Side-chain substitutions in a minibinder against a WD repeat-containing protein 90-like target

The starting design was a 91-residue minibinder, modelled with one of its strands paired along a strand of WD repeat-containing protein 90-like from Xenia sp. Carnegie-2017. All structures and binding effects described here were computed rather than measured.

Target sequence, possibly a single domain of the protein: MADVVMYCGYGLRKLIQFYSLSQRKVFRTILLTQWASCLEISPKGHLIAVGTKDRLVKVIDYDKGSFQDFDMHCDSISHVTFSPTGDKLFSVGFSDVALWKVLI

Starting binder: GIREYDATIALRRRDGRVRRFSFLAPVRLSSRDRDTVSAQAPPLRDGAPPGPVTLLIPAAVLEAGPITLPIEDEDDDEVPARFEFRPRRRR

Computed backbone of the complex, before any changes:
């Protein structure tokens, strides 16, 4: 991923954009149902974790288009991080934390 | 692992005006030497991102110089955003 910047933000459209530095263009857009507030890429390199402003955490395989949702938080998500092997995801909400098993 | 960077964001609006913001950006290292940069752009007037913008960017690119991204706001306005990150020196 040395050529790619991924970005999202509160108040932007509900999406994540992948920008190629060498091509100087957005080449992939993932539509979301909620504003994304935090991102992290998996150590495996093909999964992206997304925390949202409305309690949802999503892990997306952006090559295959499959995903896994985690909806047990009570508040907006401030931080997501993968375990070193990528088999677990830690998510921090404003008032709670959760540890998830990544199944994809 | 968090490192602090001095960050500057320059946003060009449709009317040709440029807004610049400087702030302290904590950069969180990922579990695989990838850096995550959380940069908050404060609310601007109409057509600007009203809240934080999160970037996942390779560490080498983060420090190589400014990057410009076609950020879109809620009203579908494209606002080119130029980001520059400089590591803070500490003693």
């Amino acid at each position: 991923m040395a050529d790619v910047v991924m970005y999202c933000g509160y108040g932007l459209r509900k999406l994540i954009q992948f920008y190629s530095l060498s091509q100087r263009k957005v080449f992939r857009t993932i539509l979301l149902t909620q504003w994304a507030s935090c991102l992290e890429i998996s150590p495996k390199g093909h999964l992206i974790a997304v925390g949202t402003k409305d309690r949802l955490v999503k892990v997306i395989d952006y090559d295959k288009g499959s995903f896994q949702d985690f909806d047990m938080h009570c508040d907006s998500i401030s931080h997501v991080t993968f375990s070193p092997t990528g088999d677990k995801l830690f998510s921090v909400g404003f008032s709670d934390v959760a540890l998830w098993k990544v199944l994809i | 692992g968090i490192r602090e960077y001095d960050a500057t964001i320059a946003l060009r609006r449709r009317d040709g005006r440029v807004r610049r913001f400087s702030f302290l950006a904590p950069v969180r290292l990922s579990s695989r030497d990838r850096d995550t940069v959380s940069a908050q752009a404060p609310p601007l007037r109409d057509g600007a991102p009203p809240g934080p913008v999160t970037l996942l960017i390779p560490a080498a690119v983060l420090e190589a110089g400014p990057i410009t991204l076609p950020i879109e706001d809620e009203d579908d306005d494209e606002v080119p955003a130029r980001f520059e990150f400089r590591p803070r020196r500490r003693r």

Binder residues P52, T54 and L56, in strand 4, formed main-chain hydrogen bonds with target Y10, C8 and M6. From binder strand 5, L69 and P70 covered a hydrophobic patch made of target V5, Y7, Y19 and V26, and an acidic loop beyond them paired with target R13. Elsewhere, binder R28 reached target H79, and binder R34 lay against target I41. Every substitution below was made in the binder, on the best design so far.

1. The first mutant combined S30F, L69Q and E74D. S30 had grazed target E40, L69 had rested on target V5, Y7 and Y19, and E74 had met target W35 and the G11 backbone. The predicted effect was strongly negative. No reliable binding arrangement emerged. A polar amide on the hydrophobic patch was a plausible cause, although the substitutions could not be separated.

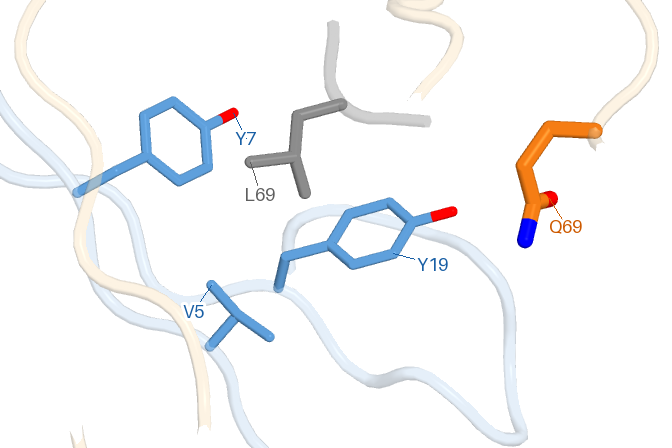
L69Q overlaid on the earlier pose, with the old side chain gray, the new one orange and target V5, Y7 and Y19 blue. Throughout, dashed lines are the polar contacts of just the one model drawn; the text follows the consensus of the predictions, so the two can differ.

2. P58F, L69F and D76L changed a proline lying against target A2 and V4, the leucine on the hydrophobic patch, and an aspartate paired with target R13. The result was a large predicted loss, and the binder could not be placed with confidence. The rings may have crowded the interface, and leucine could not replace a salt bridge.

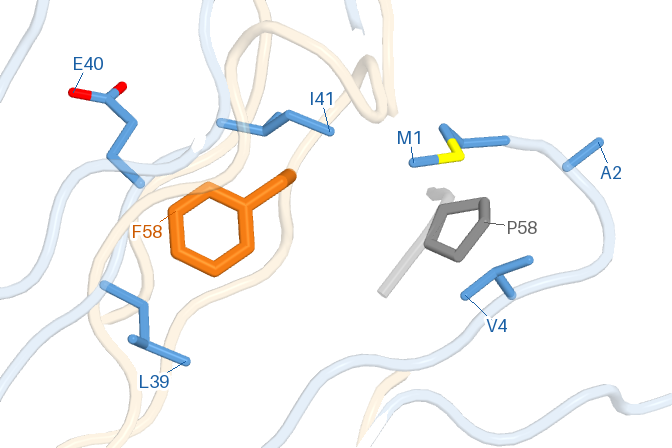
P58F overlaid on the earlier pose, near target A2, V4 and I41.

3. P49K altered a loop residue with no lasting target contact, while L69M again replaced the leucine on target V5, Y7 and Y19. The pair was expected to hurt. K49 only brushed target G11, and M69 kept the leucine's partners, so the contacts offered little explanation. Both new residues were more flexible, which may have carried a cost.

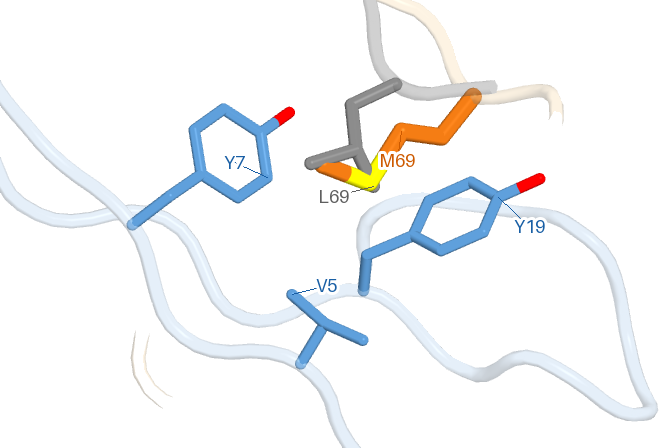
L69M beside target V5, Y7 and Y19.

4. S31W, T54K and P70W came together. S31 had skimmed target E40, T54 had hydrogen-bonded to the backbone of target C8 and S37, and P70 had contacted target Y7, Y19 and V26. This mutant was predicted to destabilize the complex greatly. It gave no dependable pose, perhaps because much larger side chains could not fit where the chains ran close together.

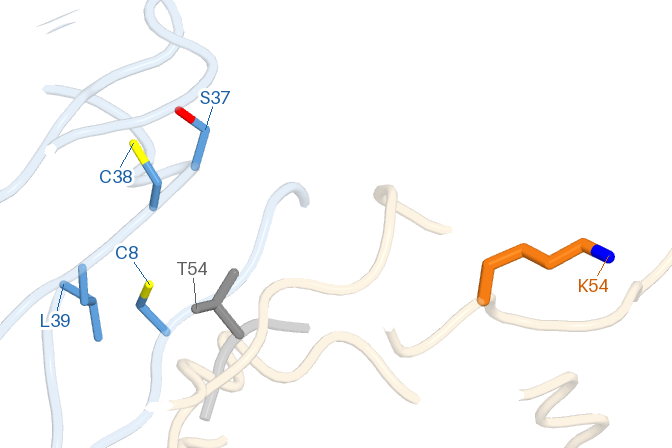
T54K overlaid on the earlier pose, with target C8, S37, C38 and L39.

5. I57L, L69P and E74R replaced residues that had touched, respectively, target V5, the hydrophobic patch, and target G11 and W35. A large predicted loss followed, with the binding geometry left uncertain. Proline, which lacks a backbone NH, may have disrupted strand 5, and arginine may have been unwelcome near target R13.

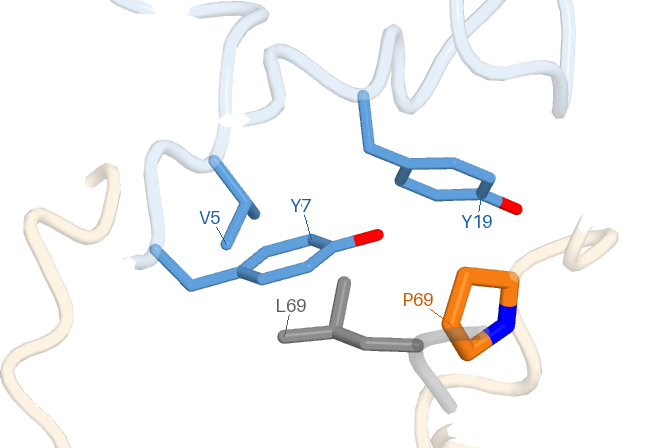
L69P with target V5, Y7 and Y19.

6. S30V and R34Y changed the serine at the edge of target E40 and the arginine against target I41. The predicted effect was positive, and this mutant became the best design so far. V30 leaned on target E40, while Y34 contacted target M6 and I41 and hydrogen-bonded to the V4 backbone. Binder R28 gained a salt bridge to target E40, although binder T68 lost its bond to target Y19. Tyrosine probably suited this site by offering both a ring for nonpolar neighbours and a hydroxyl for the backbone.

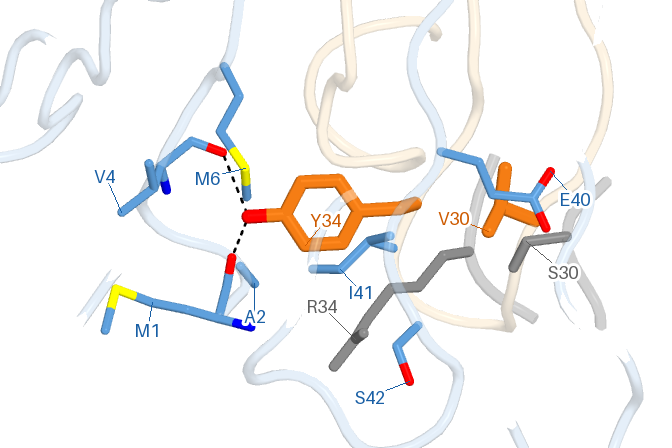
R34Y and S30V among target V4, M6, E40 and I41.

7. V30S restored the serine, alongside R32P and I67L. V30 had touched target E40, R32 had no persistent partner, and I67 had rested on target L21. Together they were predicted to stabilize the complex, and all were carried forward. S30 now only grazed target E40, L67 lightly met target V5 and L21, and P32 made no regular contact. The contacts did not explain the gain, though proline may have stiffened its loop.

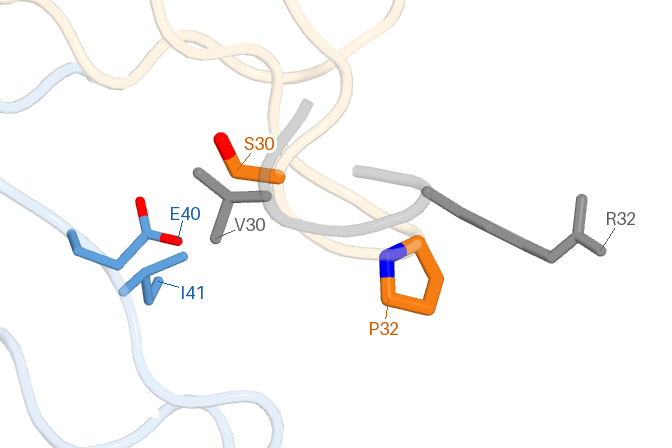
V30S and R32P, shown with target E40 and I41.

8. L56I and L69F replaced two leucines, the first lying across target M6, L39, E40 and I41 and the second on the hydrophobic patch. The outcome was a predicted loss. Both new residues kept the old partners, but binder Y34 lost its hydrogen bond to target V4. Altered side-chain shapes may have shifted the fit despite their similar chemistry.

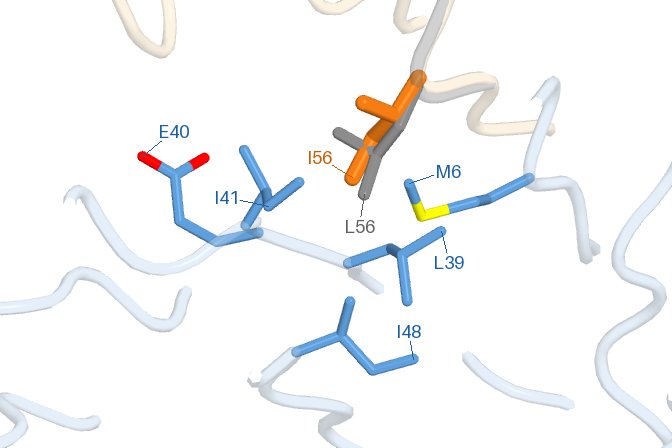
L56I against target M6, L39, E40, I41 and I48.

9. The next mutant carried L55M, A60E and P80E. L55 had lain against target Y7, A60 had brushed target M1, and P80 had no consistent contact. These substitutions were expected to help and joined the best design so far. M55 stayed on target Y7, E60 grazed target M1 and A2, and E80 found no partner. Binder S30, T36 and S38 gained hydrogen bonds to the backbone of target I41, L39 and S37, respectively. This suggested better seating of strands 2 and 3, which could not be credited to any one substitution.

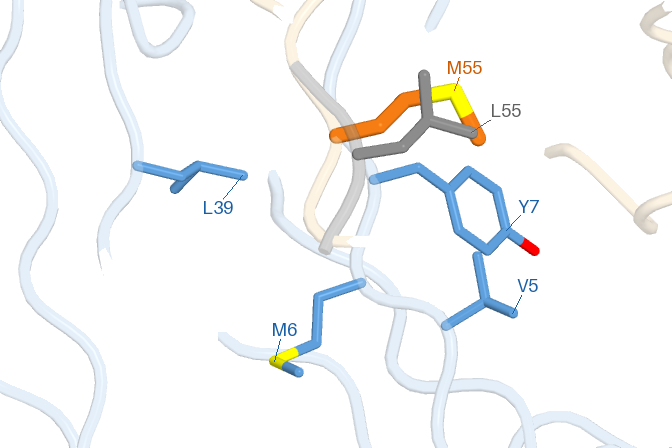
L55M near target V5, M6, Y7 and L39.

10. R28Q and P70T replaced the arginine that linked target E40 and H79 and the proline that sat on target Y19 and V26. The predicted effect was sharply negative, and no trustworthy placement was found. Losing the charge that paired with target E40, the proline's rigid ring, or both could have been responsible.

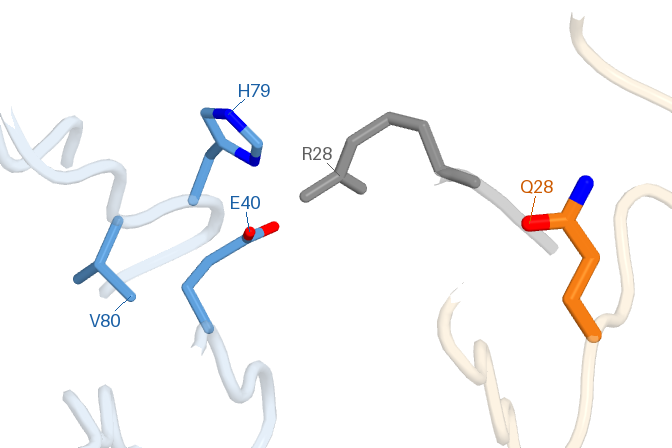
R28Q overlaid on the earlier pose, with target E40, H79 and V80.

11. M55T, L67K and D73F changed residues in contact with target Y7, V5 and L12, respectively. They were expected to hurt considerably. T55 still met target Y7, but K67 left the target and F73 only skimmed target L12. Binder S30 and T36 also lost their hydrogen bonds to the target. Lysine was probably a poor match for the nonpolar target V5, and the shorter threonine may have altered the seating.

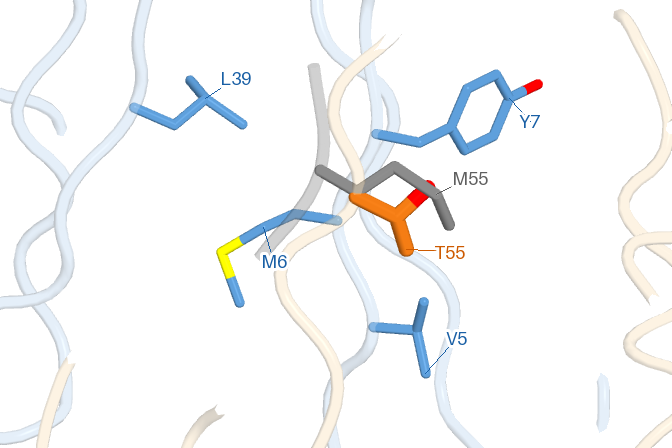
M55T near target V5, M6, Y7 and L39.

12. S30T, L56I and E72L were combined. S30 had hydrogen-bonded to target E40 and the I41 backbone, L56 had covered the surface around target M6 and L39, and E72 had formed a salt bridge with target R13. The predicted loss was large. T30 touched target E40 without the serine's bonds, L72 moved to target L12, and I56 retained its partners. Binder Y34 again lost its bond to target V4, as in the other L56I mutant. The missing polar interactions were a likely cause.

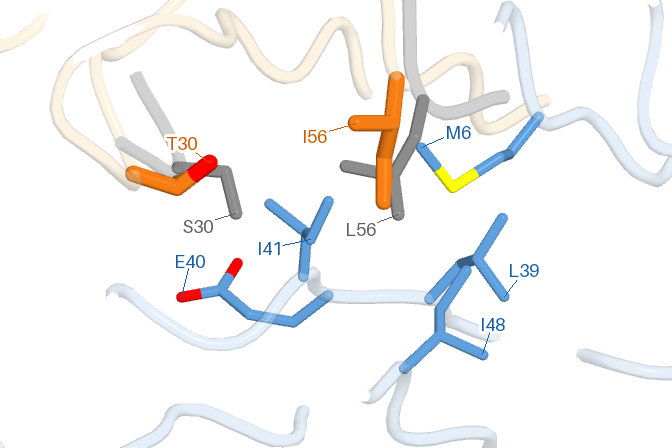
L56I and S30T with target M6, L39, E40, I41 and I48.

13. Y34V, L44R and T54A altered the tyrosine spanning target A2, V4, M6 and I41, a leucine on target Y10, and the threonine now bonded to the target A36 backbone. This mutant was predicted to destabilize the complex. V34 reached only target I41, while R44 touched target Y10 and G11. A54 preserved the strand pairing with target C8 but lost target A36. The smaller side chains at 34 and 54 probably gave up useful packing along with their hydroxyls.

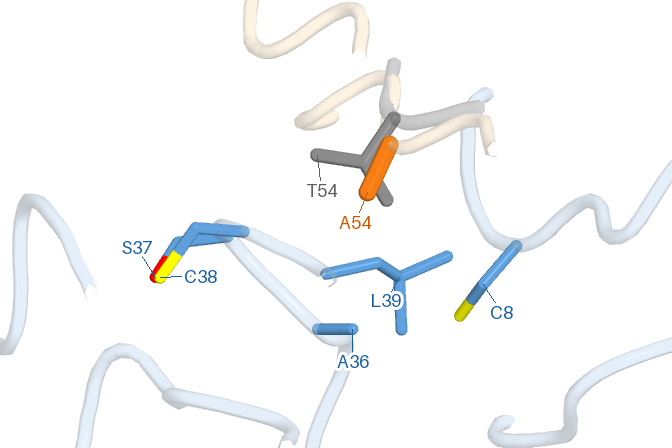
T54A beside target C8, A36, S37, C38 and L39.

14. T54A appeared again, with S30L and E72D. The old side chains at 54, 30 and 72 had made polar contacts with target A36, with E40 and I41, and with R13, respectively. A strongly negative effect was predicted. A54 again lost target A36, L30 had no stable partner, and D72 bonded through its backbone to target Q17 but formed no salt bridge. Aspartate kept the charge yet may have been too short to reach target R13.

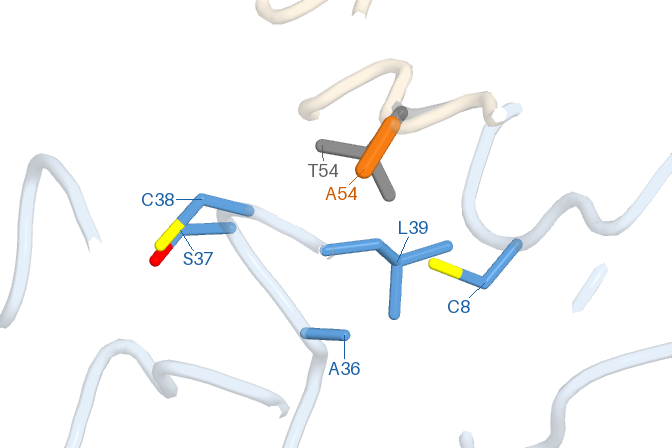
T54A with target C8 and the segment from A36 to L39.

15. S31T and P58V changed a serine in slight contact with target I41 and the proline nestled against target A2, V4 and V5. They were predicted to destabilize the complex severely, leaving no well-defined pose. Both mutants that replaced P58 behaved this way, hinting that its ring mattered, although neither tested it alone.

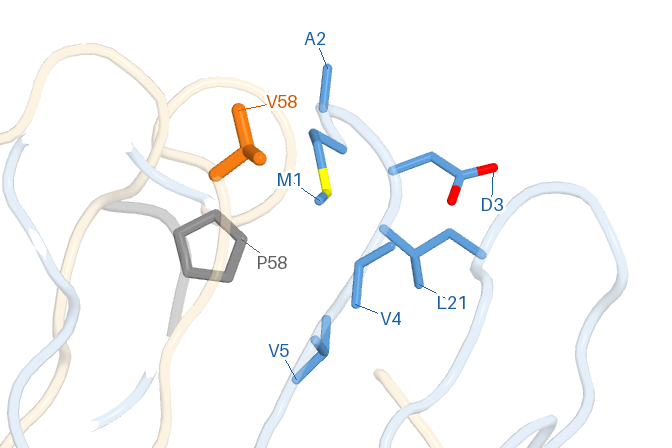
P58V near target A2, V4, V5 and L21.

16. Y34R returned arginine to the tyrosine's site on target A2, V4, M6 and I41. It came with G51E and I71V, at positions that had grazed target Y10 and rested on target L12. The combination was expected to hurt substantially. R34 kept the bond to the target V4 backbone but lost the packing, E51 lay against target Y10 and W35, and V71 only brushed target Y7 and Y10. Binder R28 and S30 also lost their bonds to target E40. A hydrogen bond alone apparently could not replace the ring, though the other substitutions may have contributed.

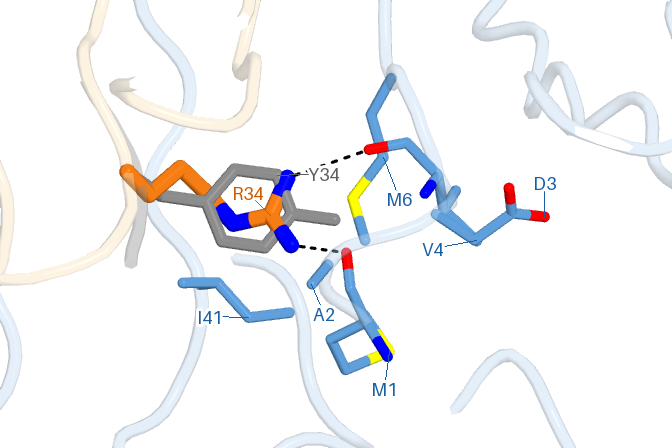
Y34R among target A2, V4, M6 and I41.

The best design overall was mutant 9, which differed from the start by R32P, R34Y, L55M, A60E, I67L and P80E. It showed a large predicted gain over the starting design, and its interface was modelled with confidence.

Final binder: GIREYDATIALRRRDGRVRRFSFLAPVRLSSPDYDTVSAQAPPLRDGAPPGPVTMLIPAEVLEAGPLTLPIEDEDDDEVEARFEFRPRRRR

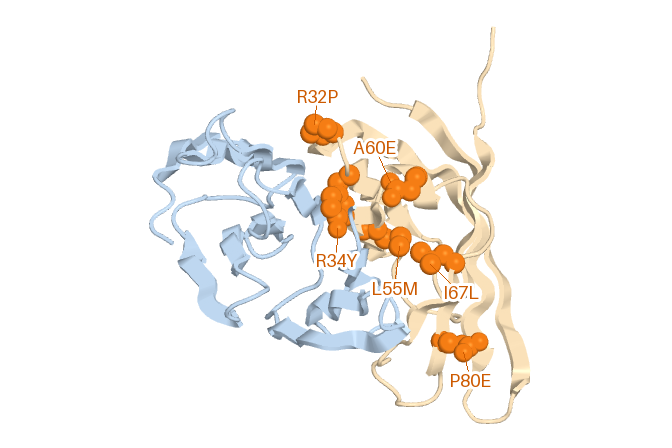
The whole final complex, with the target pale blue, the binder pale orange and side chains that differ from the start as orange spheres.

Because substitutions always came in groups, the preferences at single positions remained inferences. The predictions favored a binder strand paired with target M6 and C8, carrying threonine at 54, methionine at 55, leucine at 56 and proline at 58. The hydrophobic patch on target V5, Y7, Y19 and V26 was best covered by binder leucines at 67 and 69 and proline at 70. Every mutant that replaced L69 gave a predicted loss.

Around this core, the predictions favored tyrosine at binder position 34 for both packing and hydrogen bonding, with small hydroxyl side chains (S30, T36 and S38) facing the target backbone. They also favored long, complementary charges, with binder R28 opposite target E40 and binder E72 opposite target R13. They argued against polar or charged residues on the hydrophobic patch, extra bulk at 54, 58 or 70, and assuming that swaps such as leucine to isoleucine or glutamate to aspartate would be harmless.